Side-chain swaps in a nanobody designed against ribosomal protein bS16

The starting design was a 126-residue nanobody, modelled with its CDR3 loop lying across a helix and neighbouring strands of its target, the small ribosomal subunit protein bS16 from Chlamydiota. All structures were predicted by computer, and all outcomes came from scoring their interfaces, not from measurement. Residues are numbered sequentially along each chain, without an antibody numbering scheme.

Target sequence: MAVKIRLRQQGRTNRQTYRLVACDTHVKRDGKYLDNLGWYDPFMAENNAKLNEEKTLHWLNLGAEMTHEAKQLIARVAPGIIKQWNDKREARKVKLAAKRRANRKKSAEPAKETGSKKSAK

Starting design: DVQLVESGGGLVQAGGSLRLSCAASGFTFSDYYMYWGRQAPGKGREWVSGINPSGSQAAYASSVKGRFTISRDNAKNTLYLQMNNLKPEDTALYYCVKSNSKLLFFGNLDDPSYYWGQGTQVTVSS

The two are predicted to dock like this:
């Protein structure tokens, strides 16, 4: 199940505000969400956004994607979250590259025959 | 090609009024969020106001709220900024801005998803 962090519109017709939410990428019609992460109010001059940093980092660590606007908002309000997220992504890239090199060494050895690959279907 | 042509700037006394216009072409104007931004001498750019595609929702920077009014005429592909009770600190190059976003969102000023016009100069004398 893929999770996305996005801004979900709410508020009055003439005073639009947003909730930052974790949601399933397949649920877009009703605006249902898995968790409330904070809010953004474009009508406030200062302190116009707030995040639950623990929850936000939790979903990011589980592999949630961020929409463009959500990433910008998080970076502005809590830049440490984006730094931690980038650092973990870079560490994962290094680990994955090392794993691929090890797997290439293993695949250069003779492949063992599986007993039967023929379909029983 | 997207084109945004601002006009209506000029020199005005403090307390005065100006109305800026932005003629838009090269896209379906009525589908997009539009904004005004500005850059004062020796300072970075800042958001001034934004408006949704229908013109029914608008937001303002605190420094201009109650004095400036953003509006749009989708039949004429034109964005407006009515500026009343102008102050010397409103002196800036004012930009019309198109967004590809589906939100009323004041994002990073250097975000390439924003298209900025060439601007019109507003100078407010004390």
């Amino acid at each position: 199940m893929a999770v996305k962090i996005r801004l979900r519109q709410q508020g009055r017709t003439n005073r639009q505000t947003y909730r930052l939410v974790a949601c399933d990428t397949h649920v877009k019609r009703d605006g249902k969400y898995l968790d409330n992460l904070g809010w953004y109010d474009p009508f406030m001059a200062e302190n116009n956004a707030k995040l639950n940093e623990e929850k936000t980092l939790h979903w990011l660590n589980l592999g949630a994607e961020m929409t463009h606007e959500a990433k910008q908002l998080i970076a502005r309000v809590a830049p440490g979250i984006i730094k931690q997220w980038n650092d973990k992504r870079e560490a994962r890239k290094v680990k994955l590259a090392a794993k691929r090199r090890a797997n290439r060494k293993k695949s250069a050895e003779p492949a063992k025959e599986t007993g039967s690959k023929k379909s029983a279907k | 090609d997207v084109q945004l042509v601002e006009s209506g700037g000029g020199l005005v006394q403090a307390g005065g009024s100006l109305r800026l216009s932005c003629a838009a072409s090269g896209f379906t104007f009525s589908d997009y969020y539009m904004y005004w931004g500005r850059q004062a001498p020796g300072k970075g750019r800042e958001w001034v106001s934004g408006i949704n595609p229908s013109g029914s929702q608008a937001a303002y920077a605190s420094s201009v709220k109650g004095r400036f009014t953003i509006s749009r005429d989708n039949a004429k592909n034109t964005l407006y900024l009515q500026m009343n009770n102008l102050k010397p600190e409103d002196t800036a190059l004012y930009y019309c801005v198109k967004s590809n976003s589906k939100l009323l969102f004041f994002g990073n000023l250097d975000d390439p998803s924003y298209y900025w016009g060439q601007g019109t100069q507003v100078t407010v004398s004390s």

In CDR3, Leu103 rested against target Leu7, Tyr18 and Glu69, while Phe105 lay among target Leu7, Tyr40, Glu69, Gln72 and Leu73. The loop's backbone hydrogen-bonded to target Tyr18, Tyr40, Gln72 and Arg76. In CDR2, Gln57 met target Thr13, Asn14 and Gln16, and Ala59 touched target Pro42 and Phe43. Each step applied swaps to the working design, meaning the best binder up to that point.

The first step, L103P/L104W in CDR3, scored far below the starting design. Binder Leu104 had touched target Phe43 and made a backbone hydrogen bond to target Tyr18, but the variant could not be placed reliably, so its contacts are unknown. Proline restricts the backbone and tryptophan adds much bulk, and either may have distorted the loop.

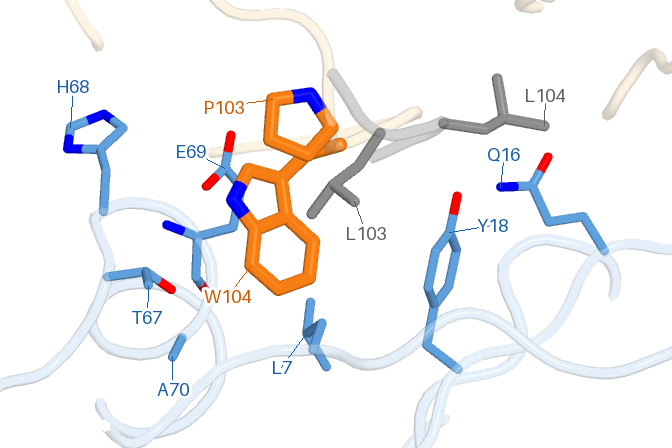
L103P/L104W overlaid on the earlier pose near target Leu7, Tyr18 and Glu69, with old side chains in gray, new ones in orange and target residues in blue. Each close-up shows one of several predicted models, with close polar atoms joined by dashes; the text follows the consensus of the predictions, so the two can differ.

F105H/S113H, also in CDR3, was predicted to be severely damaging. Binder Phe105 had occupied a largely nonpolar patch, whereas Ser113 had only grazed target His68. No dependable binding mode emerged. A smaller, more polar ring would plausibly suit target Leu7 and Leu73 poorly, although the two swaps were not separated.

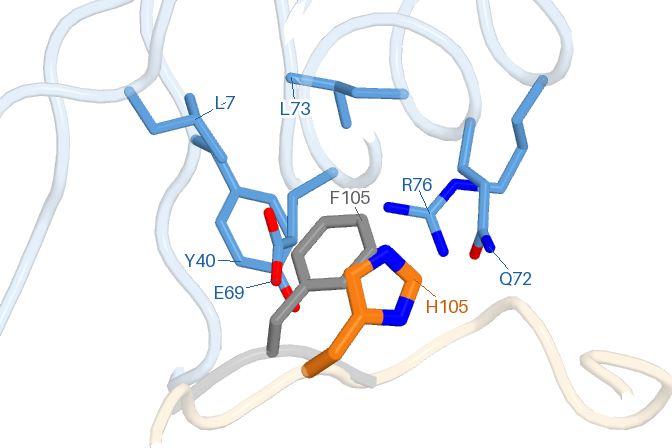
F105H overlaid on the earlier pose, with target Leu7, Tyr40, Gln72 and Leu73.

Y32K/N108L scored above the starting design and became the working design. Binder position 32, in CDR1, had no lasting contact before or after. In CDR3, Leu108 kept the asparagine's packing and backbone hydrogen bond with target Gln72 and also reached target Arg76, whose aliphatic stem can support a nonpolar side chain. Elsewhere, binder Ser62 gained a hydrogen bond to target Glu46, and binder Leu103 exchanged target Leu7 for Tyr40. Hydrogen bonds from binder Leu104 and Asp111 to target Tyr18 and Gln72, respectively, were lost. The contacts suggest a role for Leu108 without excluding one for Lys32.

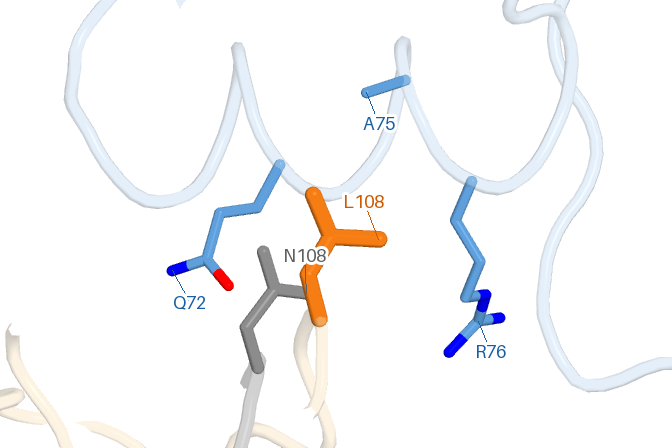
N108L beside target Gln72, Ala75 and Arg76.

F105H/S113H was then applied to this new background and was far inferior by the score. Binder Phe105 had retained its original partners, and Ser113 had lightly brushed target His68 and Gln72. The variant again lacked a credible pose, so the swaps already adopted did not compensate for the histidines.

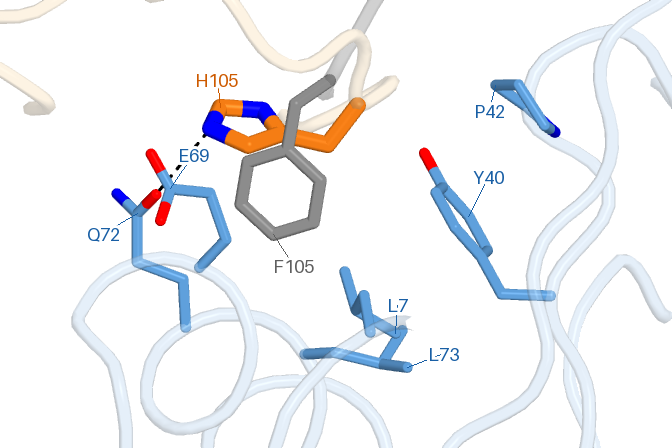
F105H among target Leu7, Tyr40, Pro42 and Leu73.

The next step, L103R/L104A, scored far below the working design. Binder Leu103 had lain against target Tyr18, Tyr40 and Glu69, and Leu104 against target Pro42 and Phe43, with its backbone bonded to target Tyr40. Arginine might in principle pair with the glutamate, but no reliable complex was predicted. Losing both leucines probably removed nonpolar surface that the target's rings favored.

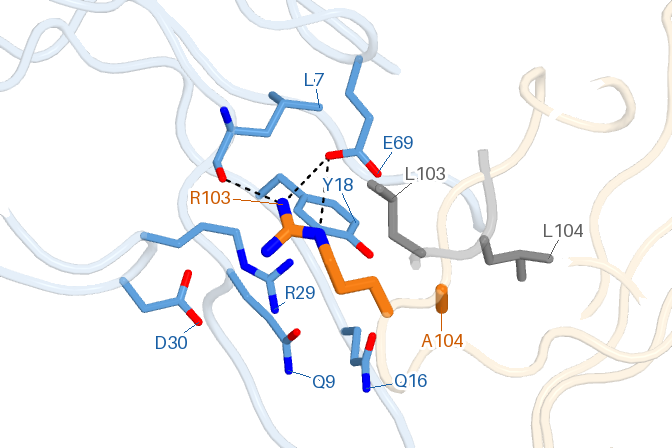
L103R/L104A with target Leu7, Gln16, Tyr18 and Glu69.

A58L/F105H, spanning CDR2 and CDR3, was predicted to be very damaging. Binder Ala58 had made only glancing contact with target Phe43, and the variant's placement was uncertain. Histidine at binder position 105 had now fared badly with different partner swaps, which strengthened the case against it without clearing Leu58.

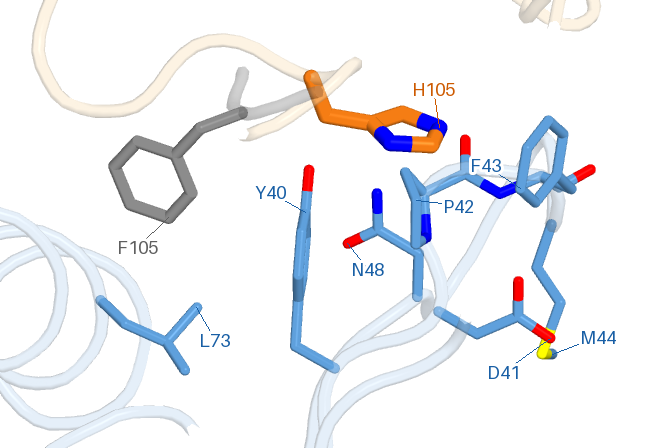
F105H overlaid on the earlier pose, near target Tyr40, Pro42, Phe43 and Leu73.

With L104T/F105P, the binder scored far below the working design. The original pair had covered target residues from Pro42 and Phe43 across to Leu73, and no trustworthy arrangement replaced this one. Both new side chains are shorter, and proline may also have disturbed the adjacent backbone hydrogen bond to target Tyr40.

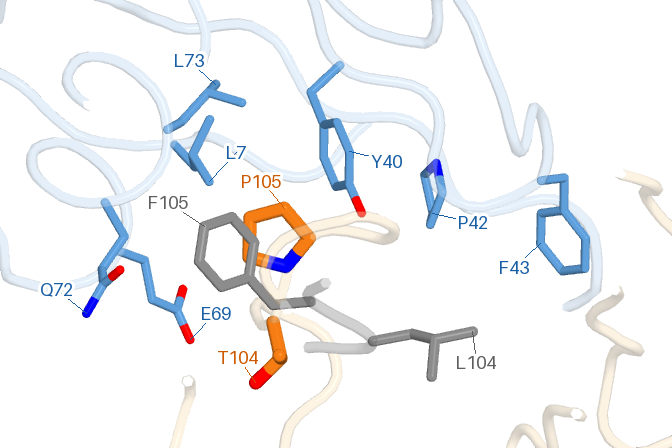
L104T/F105P with target Tyr40, Pro42, Phe43 and Leu73.

F105L/S113D was predicted to be tolerated, scoring about level with the working design, and was not carried forward. Binder Leu105 still met target Tyr40, Glu69 and Gln72 but no longer reached Leu7 or Leu73, while binder Leu103 picked up the contact with target Leu7. Binder Asp113 merely skimmed target His68. An aromatic ring at position 105 was therefore dispensable here, perhaps because leucine stayed hydrophobic and its neighbour filled part of the gap.

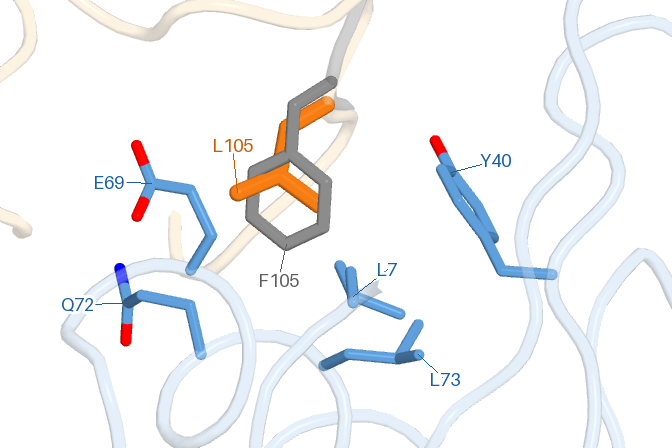
F105L among target Leu7, Tyr40, Glu69, Gln72 and Leu73.

F105S/L108R was greatly inferior by the score. Serine removed the ring that had covered target Leu7, Tyr40 and Leu73, and arginine put a positive charge where binder Leu108 had leaned on target Arg76. Lost packing and charge repulsion are both plausible causes, but the model was too uncertain to show either.

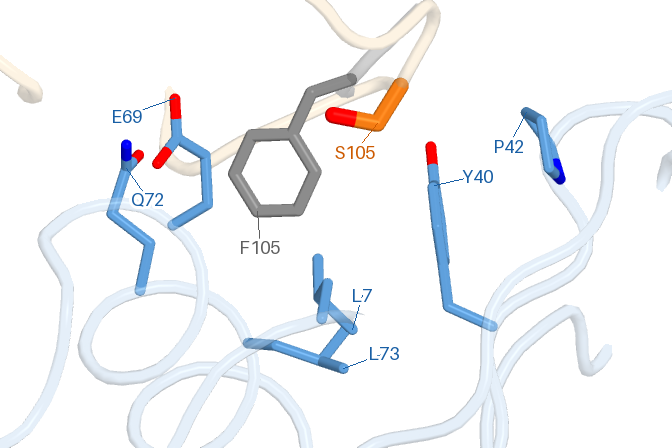
F105S overlaid on the earlier pose, with target Leu7, Tyr40, Gln72 and Leu73.

L104E/L108R scored far below the working design. Both binder leucines gave way to charged residues, and no convincing pose remained. Target Pro42 and Phe43, the former partners of Leu104, offer nothing to balance a carboxylate, and binder Arg108 may again have been repelled by target Arg76.

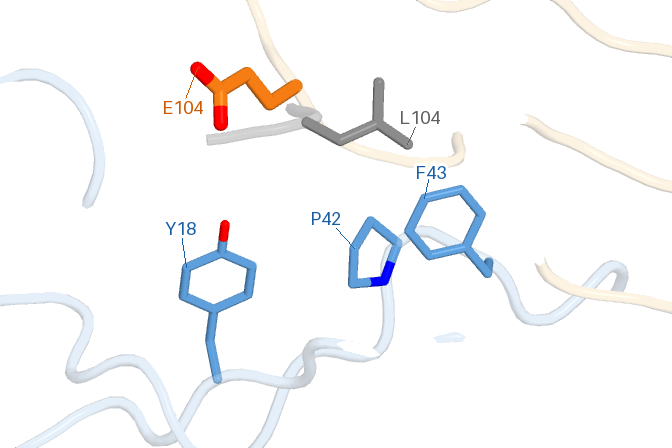
L104E near target Tyr18, Pro42 and Phe43.

Q57L/A59I, in CDR2, was superior by the score and became the working design. Binder Leu57 gave up the glutamine's hydrogen bond to the backbone of target Asn14 but stayed against Asn14 and Phe43. Binder Ile59 contacted target Pro42, where the alanine had touched Phe43. Larger nonpolar side chains probably suited this proline and phenylalanine surface, though contacts shifted elsewhere too. Binder Ser101 moved its hydrogen bond from target Glu69 to Gln72, the backbone of binder Lys102 bonded to target Glu69, binder Leu103 regained target Leu7, and binder Ser62 let go of target Glu46.

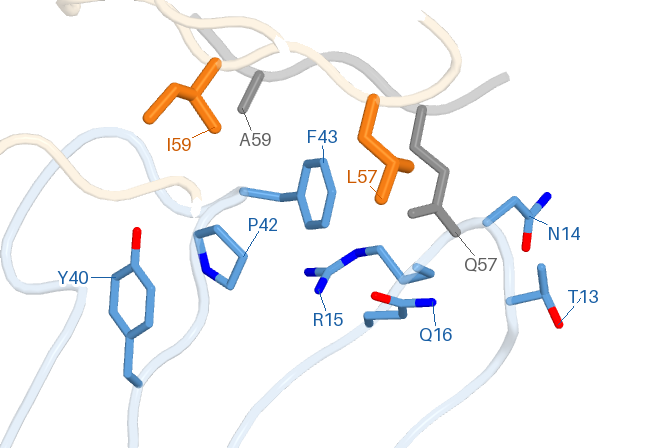
Q57L/A59I with target Asn14, Gln16, Pro42 and Phe43.

L103G/D111S was predicted to be strongly damaging. Binder Leu103 had nestled among target Leu7, Tyr18, Tyr40 and Glu69, whereas glycine held no steady contact. The nanobody adopted a different pose, with its residue 111, formerly at the fringe of target His68 and Gln72, now against target Gln84. Removing the leucine side chain probably cost the loop an anchor, although the serine may have contributed.

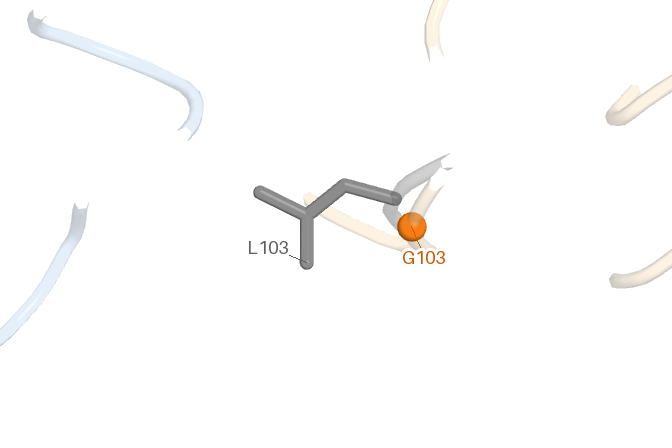
L103G with the old binder overlaid on the new pose and no target residue near enough to draw.

L103V/F105Y scored far below the working design. Binder Phe105 had by then been lying against target Tyr40, Gln72, Leu73 and Arg76, and the variant could not be positioned with confidence. Although both swaps look conservative, valine has less reach than leucine, and tyrosine adds a hydroxyl that needs room and a polar partner. Either could have spoiled a close fit.

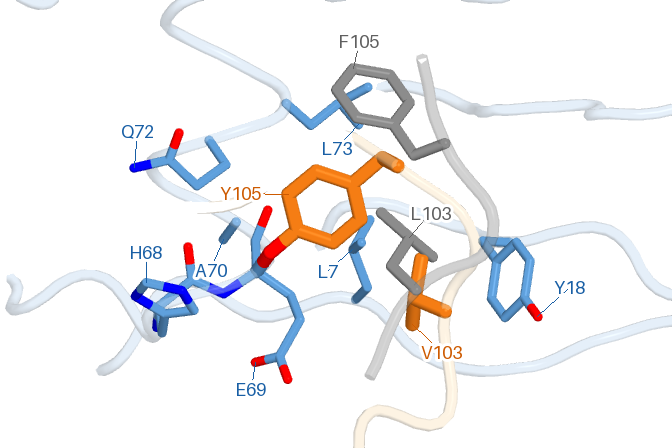
L103V/F105Y among target Leu7, Tyr18, Glu69, Gln72 and Leu73.

By the score, F105I/F106D was far inferior. Binder Phe106 had hydrogen-bonded to target Arg76 through its backbone, and offering that arginine an aspartate yielded no reliable pose. Since leucine had been tolerated at binder position 105, the cause may have been isoleucine's branching close to the backbone, a change in loop shape on losing Phe106, or both.

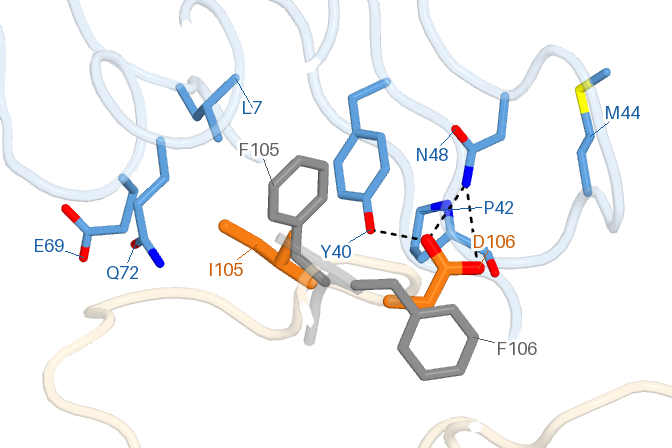
F105I/F106D with target Leu7, Tyr40, Pro42 and Gln72.

L57Q/S113T scored below the working design. The restored binder Gln57 touched target Phe43 but lacked the leucine's contact with Asn14, while binder Thr113 settled against target His68. Binder Leu108 also lost its packing on target Arg76, and binder Tyr114 its hydrogen bond to target Gln72. These losses apparently outweighed the threonine's new contact.

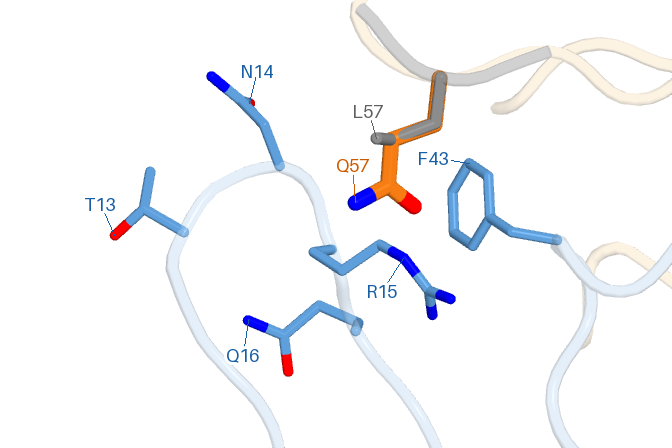
L57Q near target Thr13, Asn14, Gln16 and Phe43.

L57T/S113V was predicted to be highly damaging. Threonine may have been too short to span target Asn14 and Phe43 as binder Leu57 had, while binder Ser113 had only brushed the target helix. With no dependable pose for the variant, these modest contacts do not explain so large a drop.

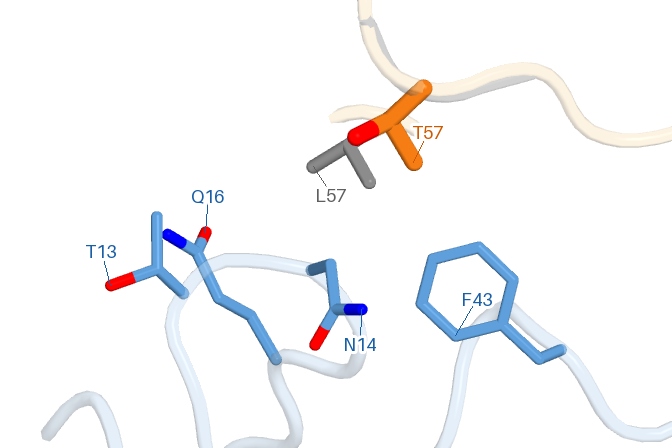
L57T overlaid on the earlier pose, with target Thr13, Asn14, Gln16 and Phe43.

L57M/L103F scored above the working design and replaced it. Binder Met57 kept target Asn14 and Phe43 and extended to Gln16. Binder Phe103 retained target Leu7, Tyr18, Tyr40 and Glu69 and added Gln72, against which binder Asp111 now also packed. A flexible methionine and a ring beside the target's tyrosines probably filled the interface more completely, although their individual shares are unknown.

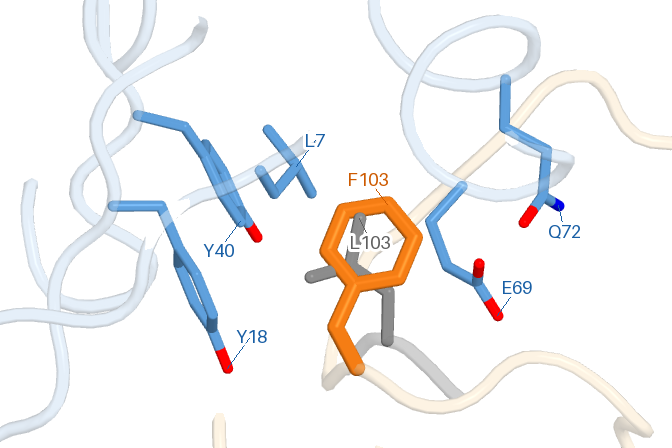
L103F among target Leu7, Tyr18, Tyr40, Glu69 and Gln72.

M57K/L104Y was far inferior by the score. Lysine introduced a charge where binder Met57 had rested on target Phe43, close to target Arg15. Tyrosine enlarged binder position 104, whose backbone had bonded to target Tyr40. Either the charge or the bulk could have been responsible, but the variant's placement was too doubtful to tell.

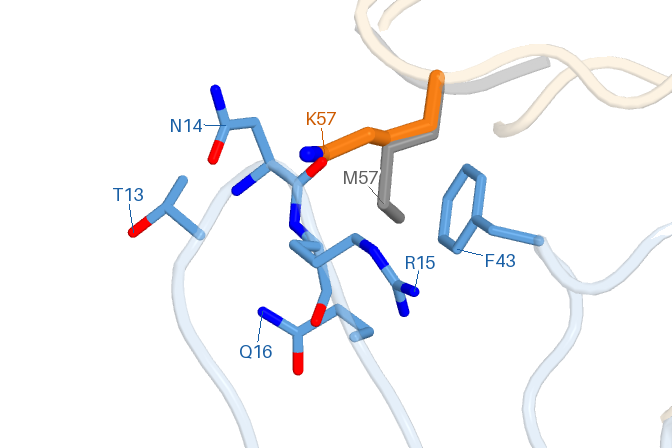
M57K overlaid on the earlier pose, near target Asn14, Arg15, Gln16 and Phe43.

The best design overall carried Y32K/Q57M/A59I/L103F/N108L. It scored far above the starting design, and its interface was predicted with confidence.

Final design: DVQLVESGGGLVQAGGSLRLSCAASGFTFSDKYMYWGRQAPGKGREWVSGINPSGSMAIYASSVKGRFTISRDNAKNTLYLQMNNLKPEDTALYYCVKSNSKFLFFGLLDDPSYYWGQGTQVTVSS

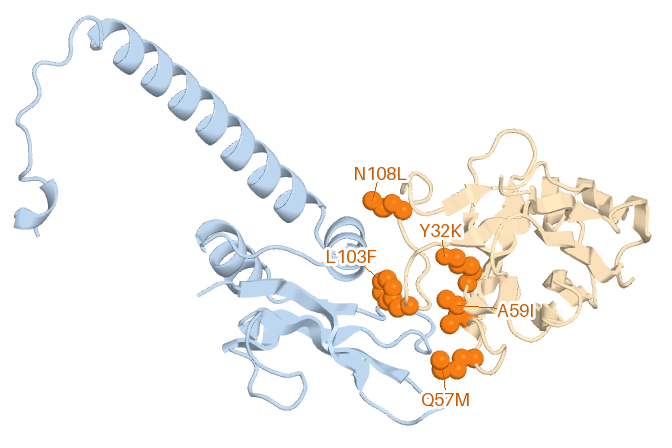
The whole final complex, with the target in pale blue, the binder in pale orange and the side chains that differ from the start as orange spheres.

Against this target, the predictions favored a hydrophobic CDR3 segment surrounded by hydrogen bonds. Binder position 103 did best with phenylalanine, and also accepted leucine, against target Leu7, Tyr18 and Tyr40. Position 105 suited phenylalanine or leucine against target Tyr40 and the helix bearing Gln72, and position 108 suited leucine beside target Ala75 and Arg76. Binder Leu104 and Phe106, whose backbones bonded to target Tyr40 and Arg76 respectively, were best left unchanged, and binder Ser101, Lys102 and Ser113 supplied further hydrogen bonds to the helix. In CDR2, the preference was for methionine or leucine at 57 and isoleucine at 59, covering target Asn14, Pro42 and Phe43.

The predictions disfavored variants with a charge at binder positions 57, 103, 104, 106 or 108, with small residues or proline at 103 to 105, with large aromatic residues at 104, or with histidine, tyrosine or isoleucine at 105. Because every step combined swaps, these preferences are inferences from recurring patterns and modelled contacts.